Scientist: The target is archaeal ribonuclease P protein component 4.

Target sequence: MTRRQKKKWIKEIARQQIERLFELAEMVSRTRPLLSDRYIHLAKRIGMRNRVRIPTHLKRRMCKHCGKYLIPGRTCRVRLNGTCVVVTCLACNKQTRYPYYRRQNPPNDRIKHQNRTP

Starting minibinder: NEIIEIALAAIEKLDNGEGDPEDTYNDFMAALSDIIAKHGDKLSEEDLKLARLFTQLLYGMMKQRMLKEALAAEDHQ

Folding the sequences together gives this model.
């Protein structure tokens, strides 16, 4: 295995470890929430040490401000605000807003009115 | 939970660079084998999923350390 191949594998292993740690955090999140937080912190450290980004879909499972693992109804509150999903971390009270994409509704005309007669 | 306890001990050693990475992984696998033999059919589906995820994580941590150590040895020649 060449030097370049070893460096590539180190990063690939780090990506897989981050995925495993987020899976473990989810599995223990209800029974051992402090342990879940430790796994998320370890995943962040692994990413920093190996210069590997945490995938966006996993990053949304943690509070980007304080690093707590987010569990709707327990460690965070999720609300719809018109065009956004608003996630409030209950540990630090900071919010993150995500664009909300709906299925097409109405189909063609948002201001179209139908006069219905009884 | 015995599986979580042996996994946390192994994770700490591999993360801190303590001990030989292959010995740490093999010690975890031996301890896990003993837990499975002792409780076999009484282990929950969740316990088995935890065992699988921890094994995958620890194997990766072992391999990553071995690769990093091999690179470091090459740099000193």
């Amino acid at each position: 295995m060449t030097r370049r191949q070893k460096k590539k594998w180190i990063k690939e292993i780090a990506r897989q470890q981050i995925e495993r740690l987020f899976e473990l955090a989810e599995m223990v999140s209800r029974t051992r929430p402090l342990l879940s937080d430790r796994y998320i912190h370890l995943a962040k450290r692994i990413g920093m040490r190996n210069r590997v980004r945490i995938p966006t879909h996993l990053k949304r499972r943690m509070c980007k401000h304080c690093g707590k693992y987010l569990i709707p109804g327990r460690t965070c509150r999720v609300r719809l605000n018109g065009t956004c999903v608003v996630v409030t971390c209950l540990a630090c009270n900071k919010q993150t807003r995500y664009p909300y994409y709906r299925r097409q509704n109405p189909p063609n005309d948002r201001i179209k009115h139908q006069n219905r007669t009884p | 939970n015995e599986i979580i306890e042996i996994a946390l001990a192994a994770i700490e050693k591999l993360d801190n660079g303590e001990g030989d990475p292959e010995d740490t992984y093999n010690d975890f696998m031996a301890a896990l084998s003993d837990i499975i033999a002792k409780h076999g059919d009484k282990l929950s589906e969740e316990d088995l999923k935890l065992a699988r995820l921890f094994t995958q994580l620890l194997y990766g941590m072992m391999k990553q350390r071995m690769l990093k150590e091999a690179l470091a040895a090459e740099d000193h020649q």

All structures and binding effects here are computed predictions, not measurements.

True or false: relative to the starting binder, Leu8Glu with Leu67His would favor binding.

Colleague: False; the pair is predicted to disfavor it strongly. Leu8, in the binder's first helix, rests against target Leu35 and Tyr39, while Leu67, in its third, meets target Lys6, Trp9 and Ile10. The new design has no reliable placement on the target, so contacts cannot show which replacement does the harm. The starting binder remains the current lead.

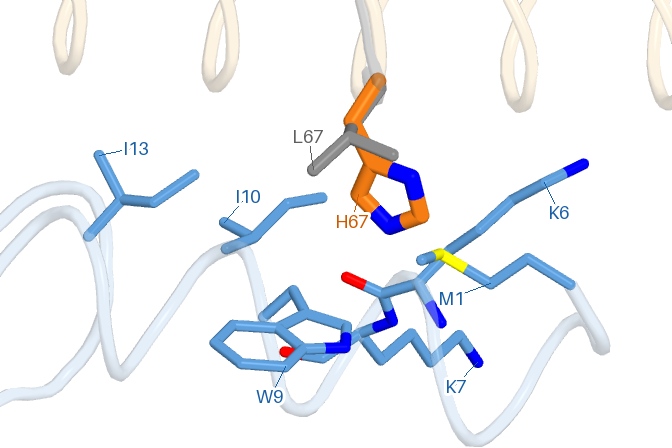
Leu67His overlaid on the earlier pose, with the old side chain gray, the new one orange and target residues, including Lys6, Trp9 and Ile10, blue. The close-ups each come from a single predicted structure, whose polar contacts are dashed; the text follows the consensus of the predictions, so the two can differ.

Scientist: Do Ala37Glu and Leu53Ile sacrifice binding strength?

Colleague: No, predicted strength improves, and this becomes the current lead. In the third helix, Ile53 keeps leucine's contacts with target Glu23 and Leu24 and adds Arg20, although binder Gln56 loses its hydrogen bond to that arginine. Position 37, in the second helix, makes no lasting contact either way. Isoleucine's branching may fit better, but neither replacement is tested alone.

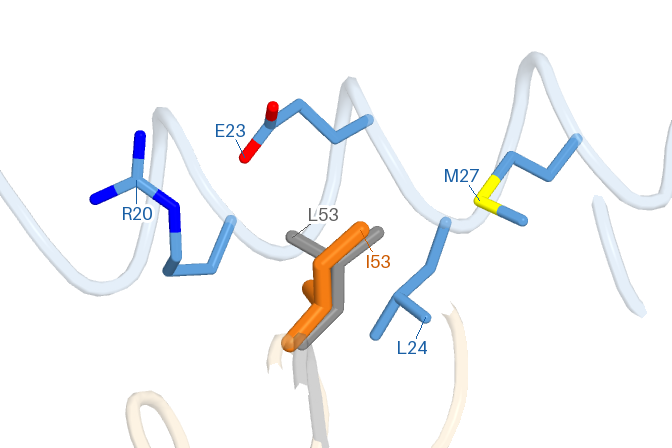
Leu53Ile beside target Arg20, Glu23, Leu24 and Met27.

Scientist: Classify the effect of Gln64Phe with Glu74Asp on binding as increased, decreased or unchanged.

Colleague: Greatly decreased, in the prediction. Both sit in the third helix. Phe64 gives up glutamine's hydrogen bond to the target's Ile10 backbone, while lying against Ile10, Ile13 and Asn50. Binder Glu74 forms salt bridges with target Arg3 and Lys6, but the shorter aspartate reaches only Lys6. Either the rigid ring or the lost bridge could be responsible.

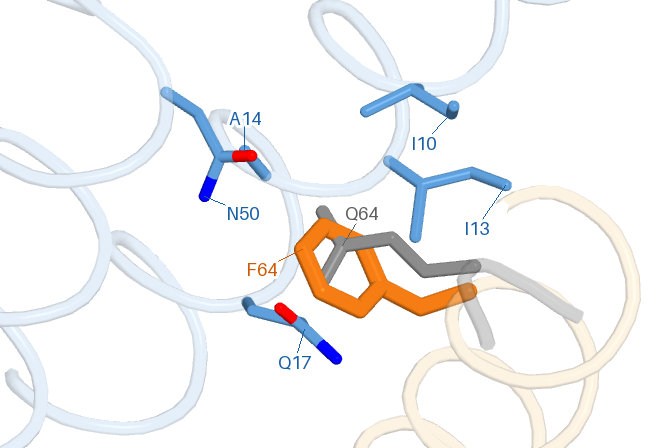
Gln64Phe among target Ile10, Ile13, Ala14 and Asn50.

Scientist: I'd welcome your opinion on whether Leu67Tyr with Leu71His pushes affinity up or down.

Colleague: Far down, as modelled. Binder Tyr67 loses leucine's contact with target Trp9. One turn along, Leu71 lies against target Arg3 and Lys6, whereas histidine only grazes Arg3. Binder Lys68 also lets go of target Ile10 and Asn50. Leucines may be a better match for the hydrocarbon portions of this basic patch.

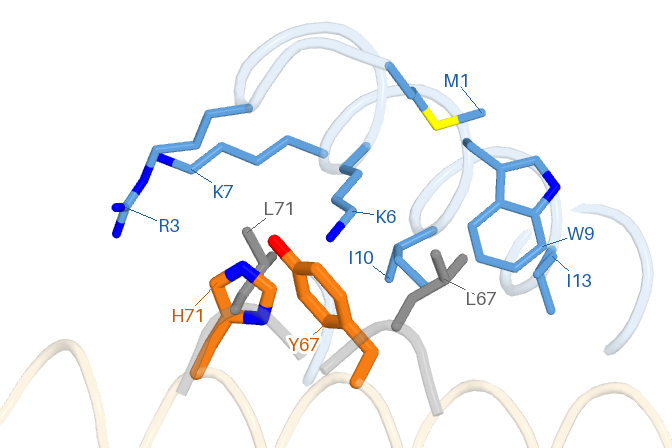
Leu67Tyr and Leu71His near target Arg3, Lys6, Trp9 and Ile10.

Scientist: Hypothetically, would Gly60Ser with Asp75His make binding worse or better?

Colleague: Much worse, by prediction. Binder Gly60 only brushes target Ile13 and Gln17; with serine there, Gln17 gains a backbone hydrogen bond with that position and another bond with binder Gln64. Near the binder's end, however, His75 loses aspartate's salt bridge to target Arg3. That loss may outweigh the new bonds, or serine may carry its own cost.

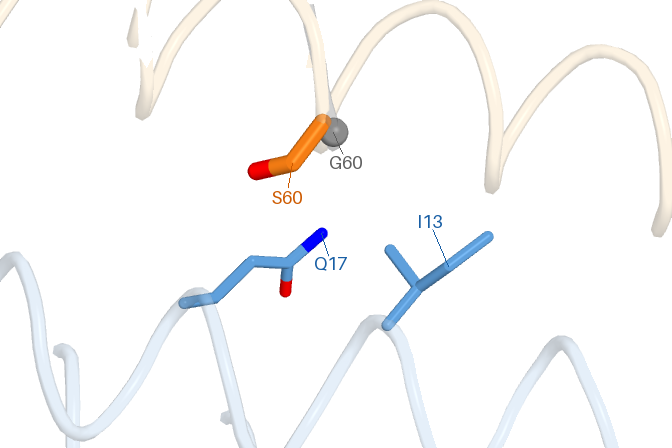
Gly60Ser opposite target Ile13 and Gln17.

Scientist: True or false: relative to the current lead, Ile53Phe with Leu67Met would favor binding.

Colleague: False; computed binding is far weaker. Binder Phe53 keeps target Leu24 but loses Arg20 and Glu23, while binder Met67 retains leucine's partners. In the first helix, Leu8 leaves target Leu35, and binder Ile11 and Glu12 pick up target Leu42 and Arg45. The bulky ring may alter how the helices settle.

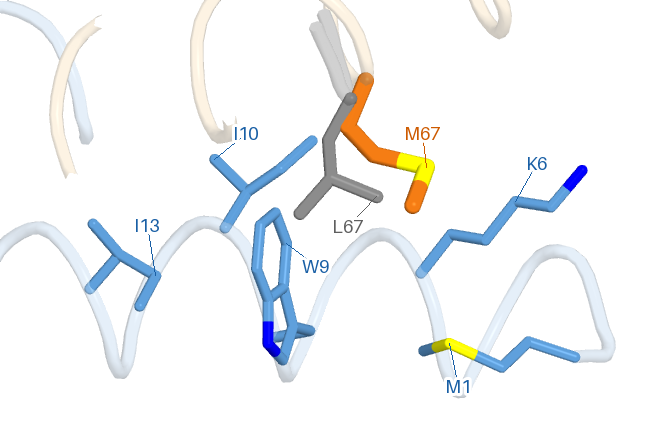
Leu67Met beside target Lys6, Trp9 and Ile10.

Scientist: Do Leu67His and Leu71Pro sacrifice binding strength?

Colleague: Yes, a great deal of predicted strength is lost. The two leucines cover target Arg3, Lys6, Trp9 and Ile10, and without them no dependable arrangement emerges. Proline lacks the backbone hydrogen a helix needs, so distortion is plausible, though there are no new contacts to check.

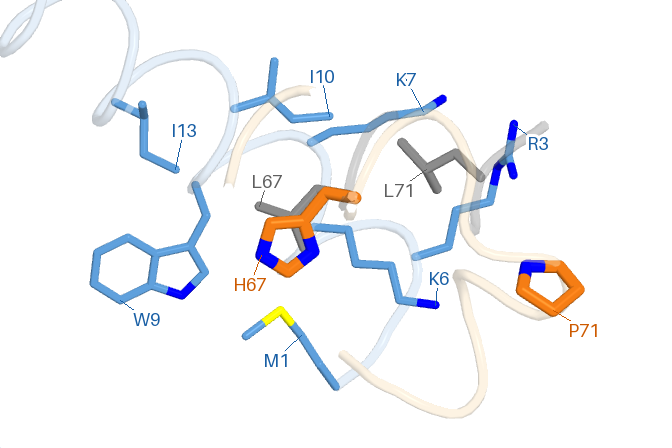
Leu67His and Leu71Pro overlaid on the earlier pose, near target Arg3, Lys6, Trp9 and Ile10.

Scientist: How would you classify binding after Leu8Arg alone: increased, decreased or unchanged?

Colleague: Sharply decreased, according to the prediction. The packing against target Leu35 and Tyr39 disappears, arginine finds no stable partner, and the binder sits differently. A long, positively charged side chain probably suits this spot poorly, especially with target Arg38 nearby.

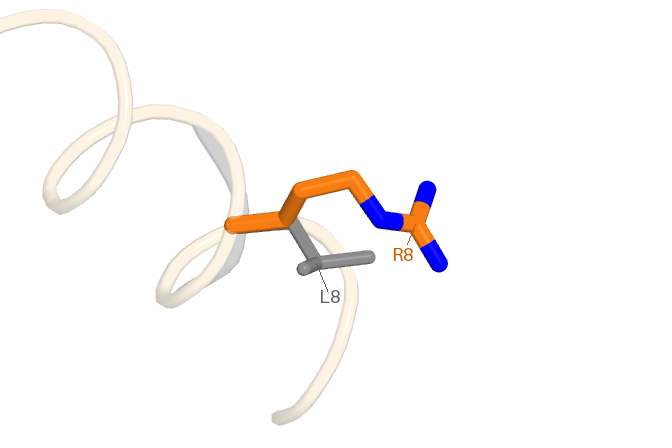
Leu8Arg with the old binder overlaid on the new pose, where no target residue is close enough to draw.

Scientist: In your opinion, does Leu67Ser with Ala70Leu push affinity up or down?

Colleague: Down, in the model. Binder Ser67 keeps target Ile10 but loses Lys6 and Trp9, presumably being too small to span them. Binder Ala70 touches target Lys6, yet the larger leucine holds nothing consistently. Binder Leu71 gains target Ile10, apparently too little to compensate.

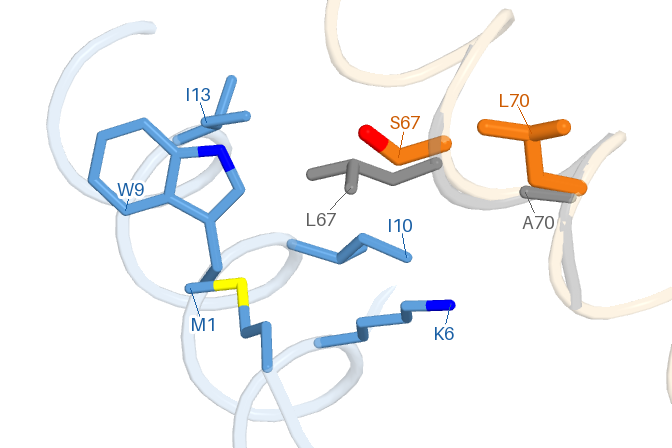
Leu67Ser and Ala70Leu near target Lys6, Trp9 and Ile10.

Scientist: Would Asn1Glu with Leu57Tyr hypothetically make this a worse binder or a better one?

Colleague: A far worse one is predicted. The binder's first residue only skims target Arg32 in either form. Midway along the third helix, Tyr57 keeps leucine's partners, target Gln17, Arg20 and Leu21, but binder Leu8 loses target Tyr39. The larger ring might wedge the surfaces apart, though the local contacts don't explain the drop.

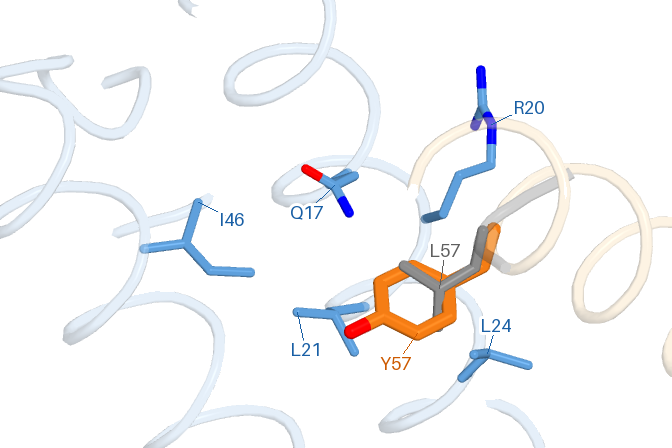
Leu57Tyr among target Gln17, Arg20, Leu21 and Leu24.

Scientist: True or false: Lys49Glu with Leu71Gly would favor binding over the current lead.

Colleague: False; the pair is expected to disfavor it heavily. Binder position 49 leans on target Met27 with either charge. Binder Gly71 loses target Arg3 and scarcely reaches Lys6. Glycine removes packing surface and tends to loosen helices, making it the likelier culprit.

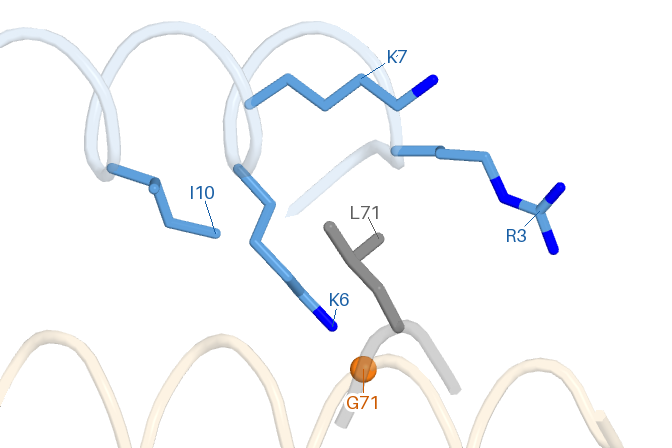
Leu71Gly facing target Arg3, Lys6, Lys7 and Ile10.

Scientist: Does Glu74Arg sacrifice binding strength?

Colleague: Yes, modelled strength falls steeply. Glutamate's salt bridges with target Arg3 and Lys6 vanish, and arginine makes no stable contact in their place. As the only replacement here, it suggests that this positive end of the target needs a negative partner.

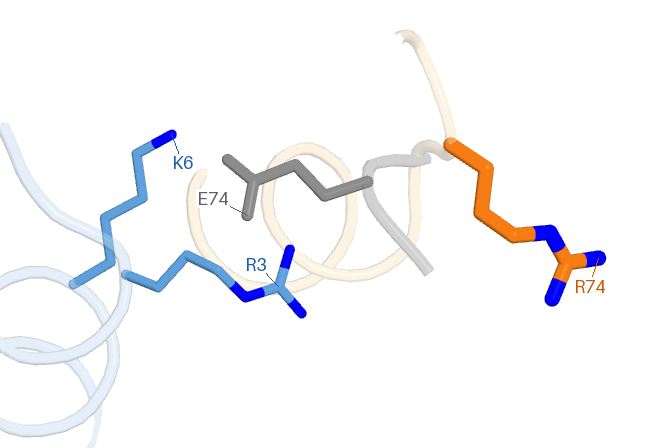
Glu74Arg near target Arg3 and Lys6.

Scientist: Classify binding with Leu8Met and Leu67His as increased, decreased or unchanged.

Colleague: Decreased by a wide margin, as computed. Binder Met8 preserves the contacts with target Leu35 and Tyr39. Binder His67 keeps target Trp9 and Ile10 but loses Lys6. Its polar ring may cover the lysine's hydrocarbon stem less well than leucine, although position 67 is never changed alone.

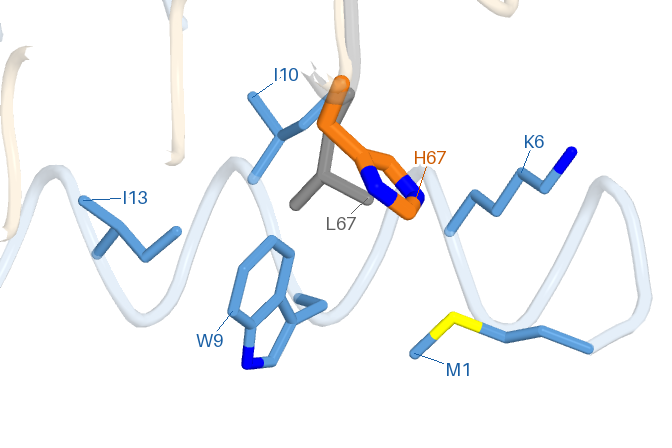
Leu67His beside target Lys6, Trp9, Ile10 and Ile13.

Scientist: What is your view on whether Asn1Trp with Leu57Asn moves affinity up or down?

Colleague: Predicted affinity goes a long way down. Binder Trp1 now rests on target Arg32, but binder Asn57 loses target Leu21 while keeping Gln17 and Arg20. Binder Ile11 and Leu50 gain target Leu42 and Val28, and binder Leu8 loses target Leu35. A short polar amide is probably a poor substitute for leucine at this central hydrophobic contact.

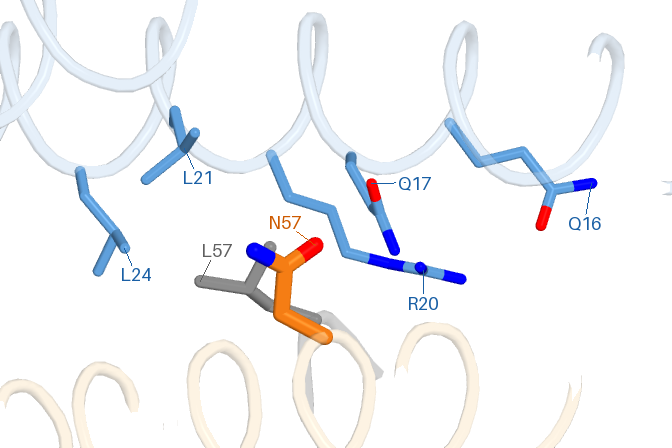
Leu57Asn near target Gln17, Arg20 and Leu21.

Scientist: Hypothetically, would Gln64Leu make binding worse or better?

Colleague: Better, by prediction, and it joins the current lead. Leucine gives up the hydrogen bond to the target's Ile10 backbone but extends the packing from Ile10 to Ile13 and Ala14, a nonpolar patch that seems to prefer an aliphatic partner. Elsewhere, binder Asp15 gains target Leu42, binder Leu57 forms a backbone hydrogen bond with target Gln17, and binder Ile53 trades target Arg20 for Met27.

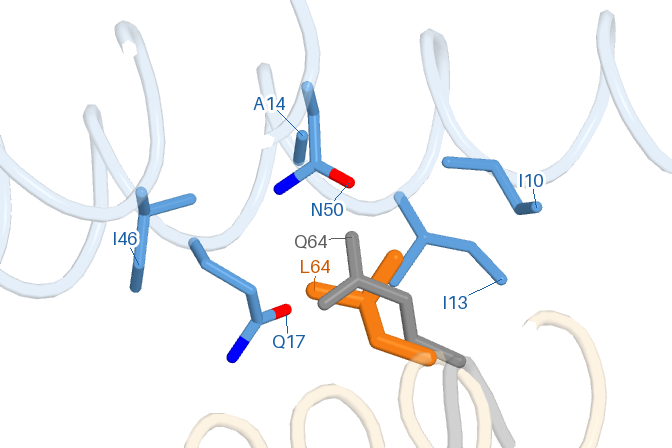
Gln64Leu among target Ile10, Ile13, Ala14 and Gln17.

Scientist: True or false: relative to this new lead, Ile53Leu with Leu57Gly would favor binding.

Colleague: False; predicted binding suffers badly. Binder Leu53 meets the same target residues as isoleucine: Glu23, Leu24 and Met27. Binder Gly57 keeps the backbone hydrogen bond but loses the packing against target Gln17, Arg20 and Leu21, and binder Leu64 slips off target Ile13. A gap left by glycine seems the likeliest cause.

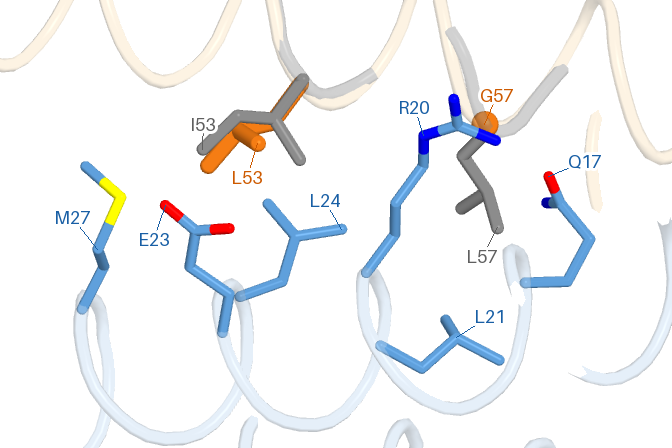
Ile53Leu and Leu57Gly along target Gln17, Arg20, Leu21, Glu23, Leu24 and Met27.

Scientist: Do Leu8His and Met29Arg sacrifice binding strength?

Colleague: No, computed strength improves, and both enter the current lead. Binder His8 keeps target Leu35 and Tyr39, adds Arg38, and hydrogen bonds to Tyr39. Its compact, mostly neutral ring can both pack and bond, which may distinguish it from glutamate and arginine here. Position 29, in the second helix, has no regular target partner before or after, though its contribution cannot be separated.

Binder Ile53 and Leu57 meanwhile lose target Met27 and Arg20, respectively.

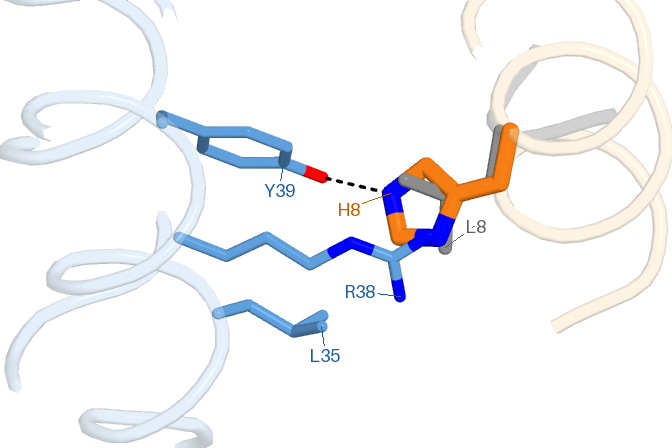
Leu8His beside target Leu35, Arg38 and Tyr39.

Scientist: Which design is best overall?

Colleague: That last one, which carries Leu8His, Met29Arg, Ala37Glu, Leu53Ile and Gln64Leu. It is predicted to bind far better than the starting binder, and its interface is modelled with confidence.

Final sequence: NEIIEIAHAAIEKLDNGEGDPEDTYNDFRAALSDIIEKHGDKLSEEDLKLARIFTQLLYGMMKLRMLKEALAAEDHQ

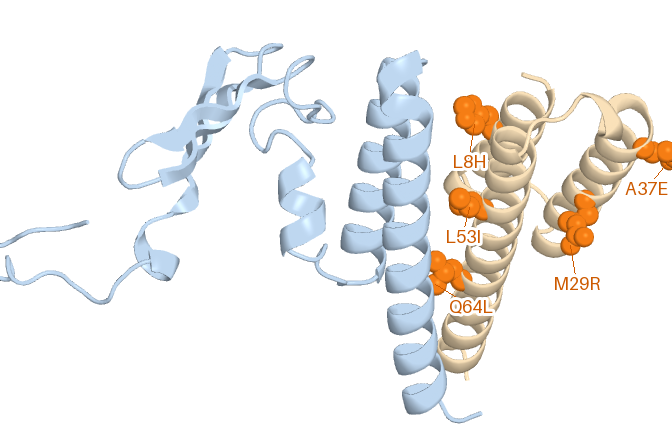
The final complex, with the target pale blue, the binder pale orange and side chains that differ from the start as orange spheres.

Scientist: What does this target want from a binder?

Colleague: The predictions favor an aliphatic stripe along the binder's third helix: Ile53 against target Leu24, Leu57 against target Leu21, Leu64 against target Ile10, Ile13 and Ala14, and Leu67 and Leu71 over target Trp9 and the stems of Lys6 and Arg3. Binder Leu50, Phe54 and Met61 broaden that hydrophobic face, and binder Lys68 hydrogen bonds to target Asn50.

They also favor acids at the edges, with binder Glu74 and Asp75 facing target Arg3 and Lys6, and binder Asp15 facing target Arg45 and Arg49. Binder position 8 does best with a side chain that packs against target Leu35 and Tyr39 while offering a hydrogen bond.

They argue most directly against arginine at binder positions 8 and 74. Less certainly, since these come from paired replacements, they discourage large aromatic rings at 53, 57, 64 and 67, small, polar or helix-breaking residues at 57, 67 and 71, and shortening or removing the acids that reach target Arg3.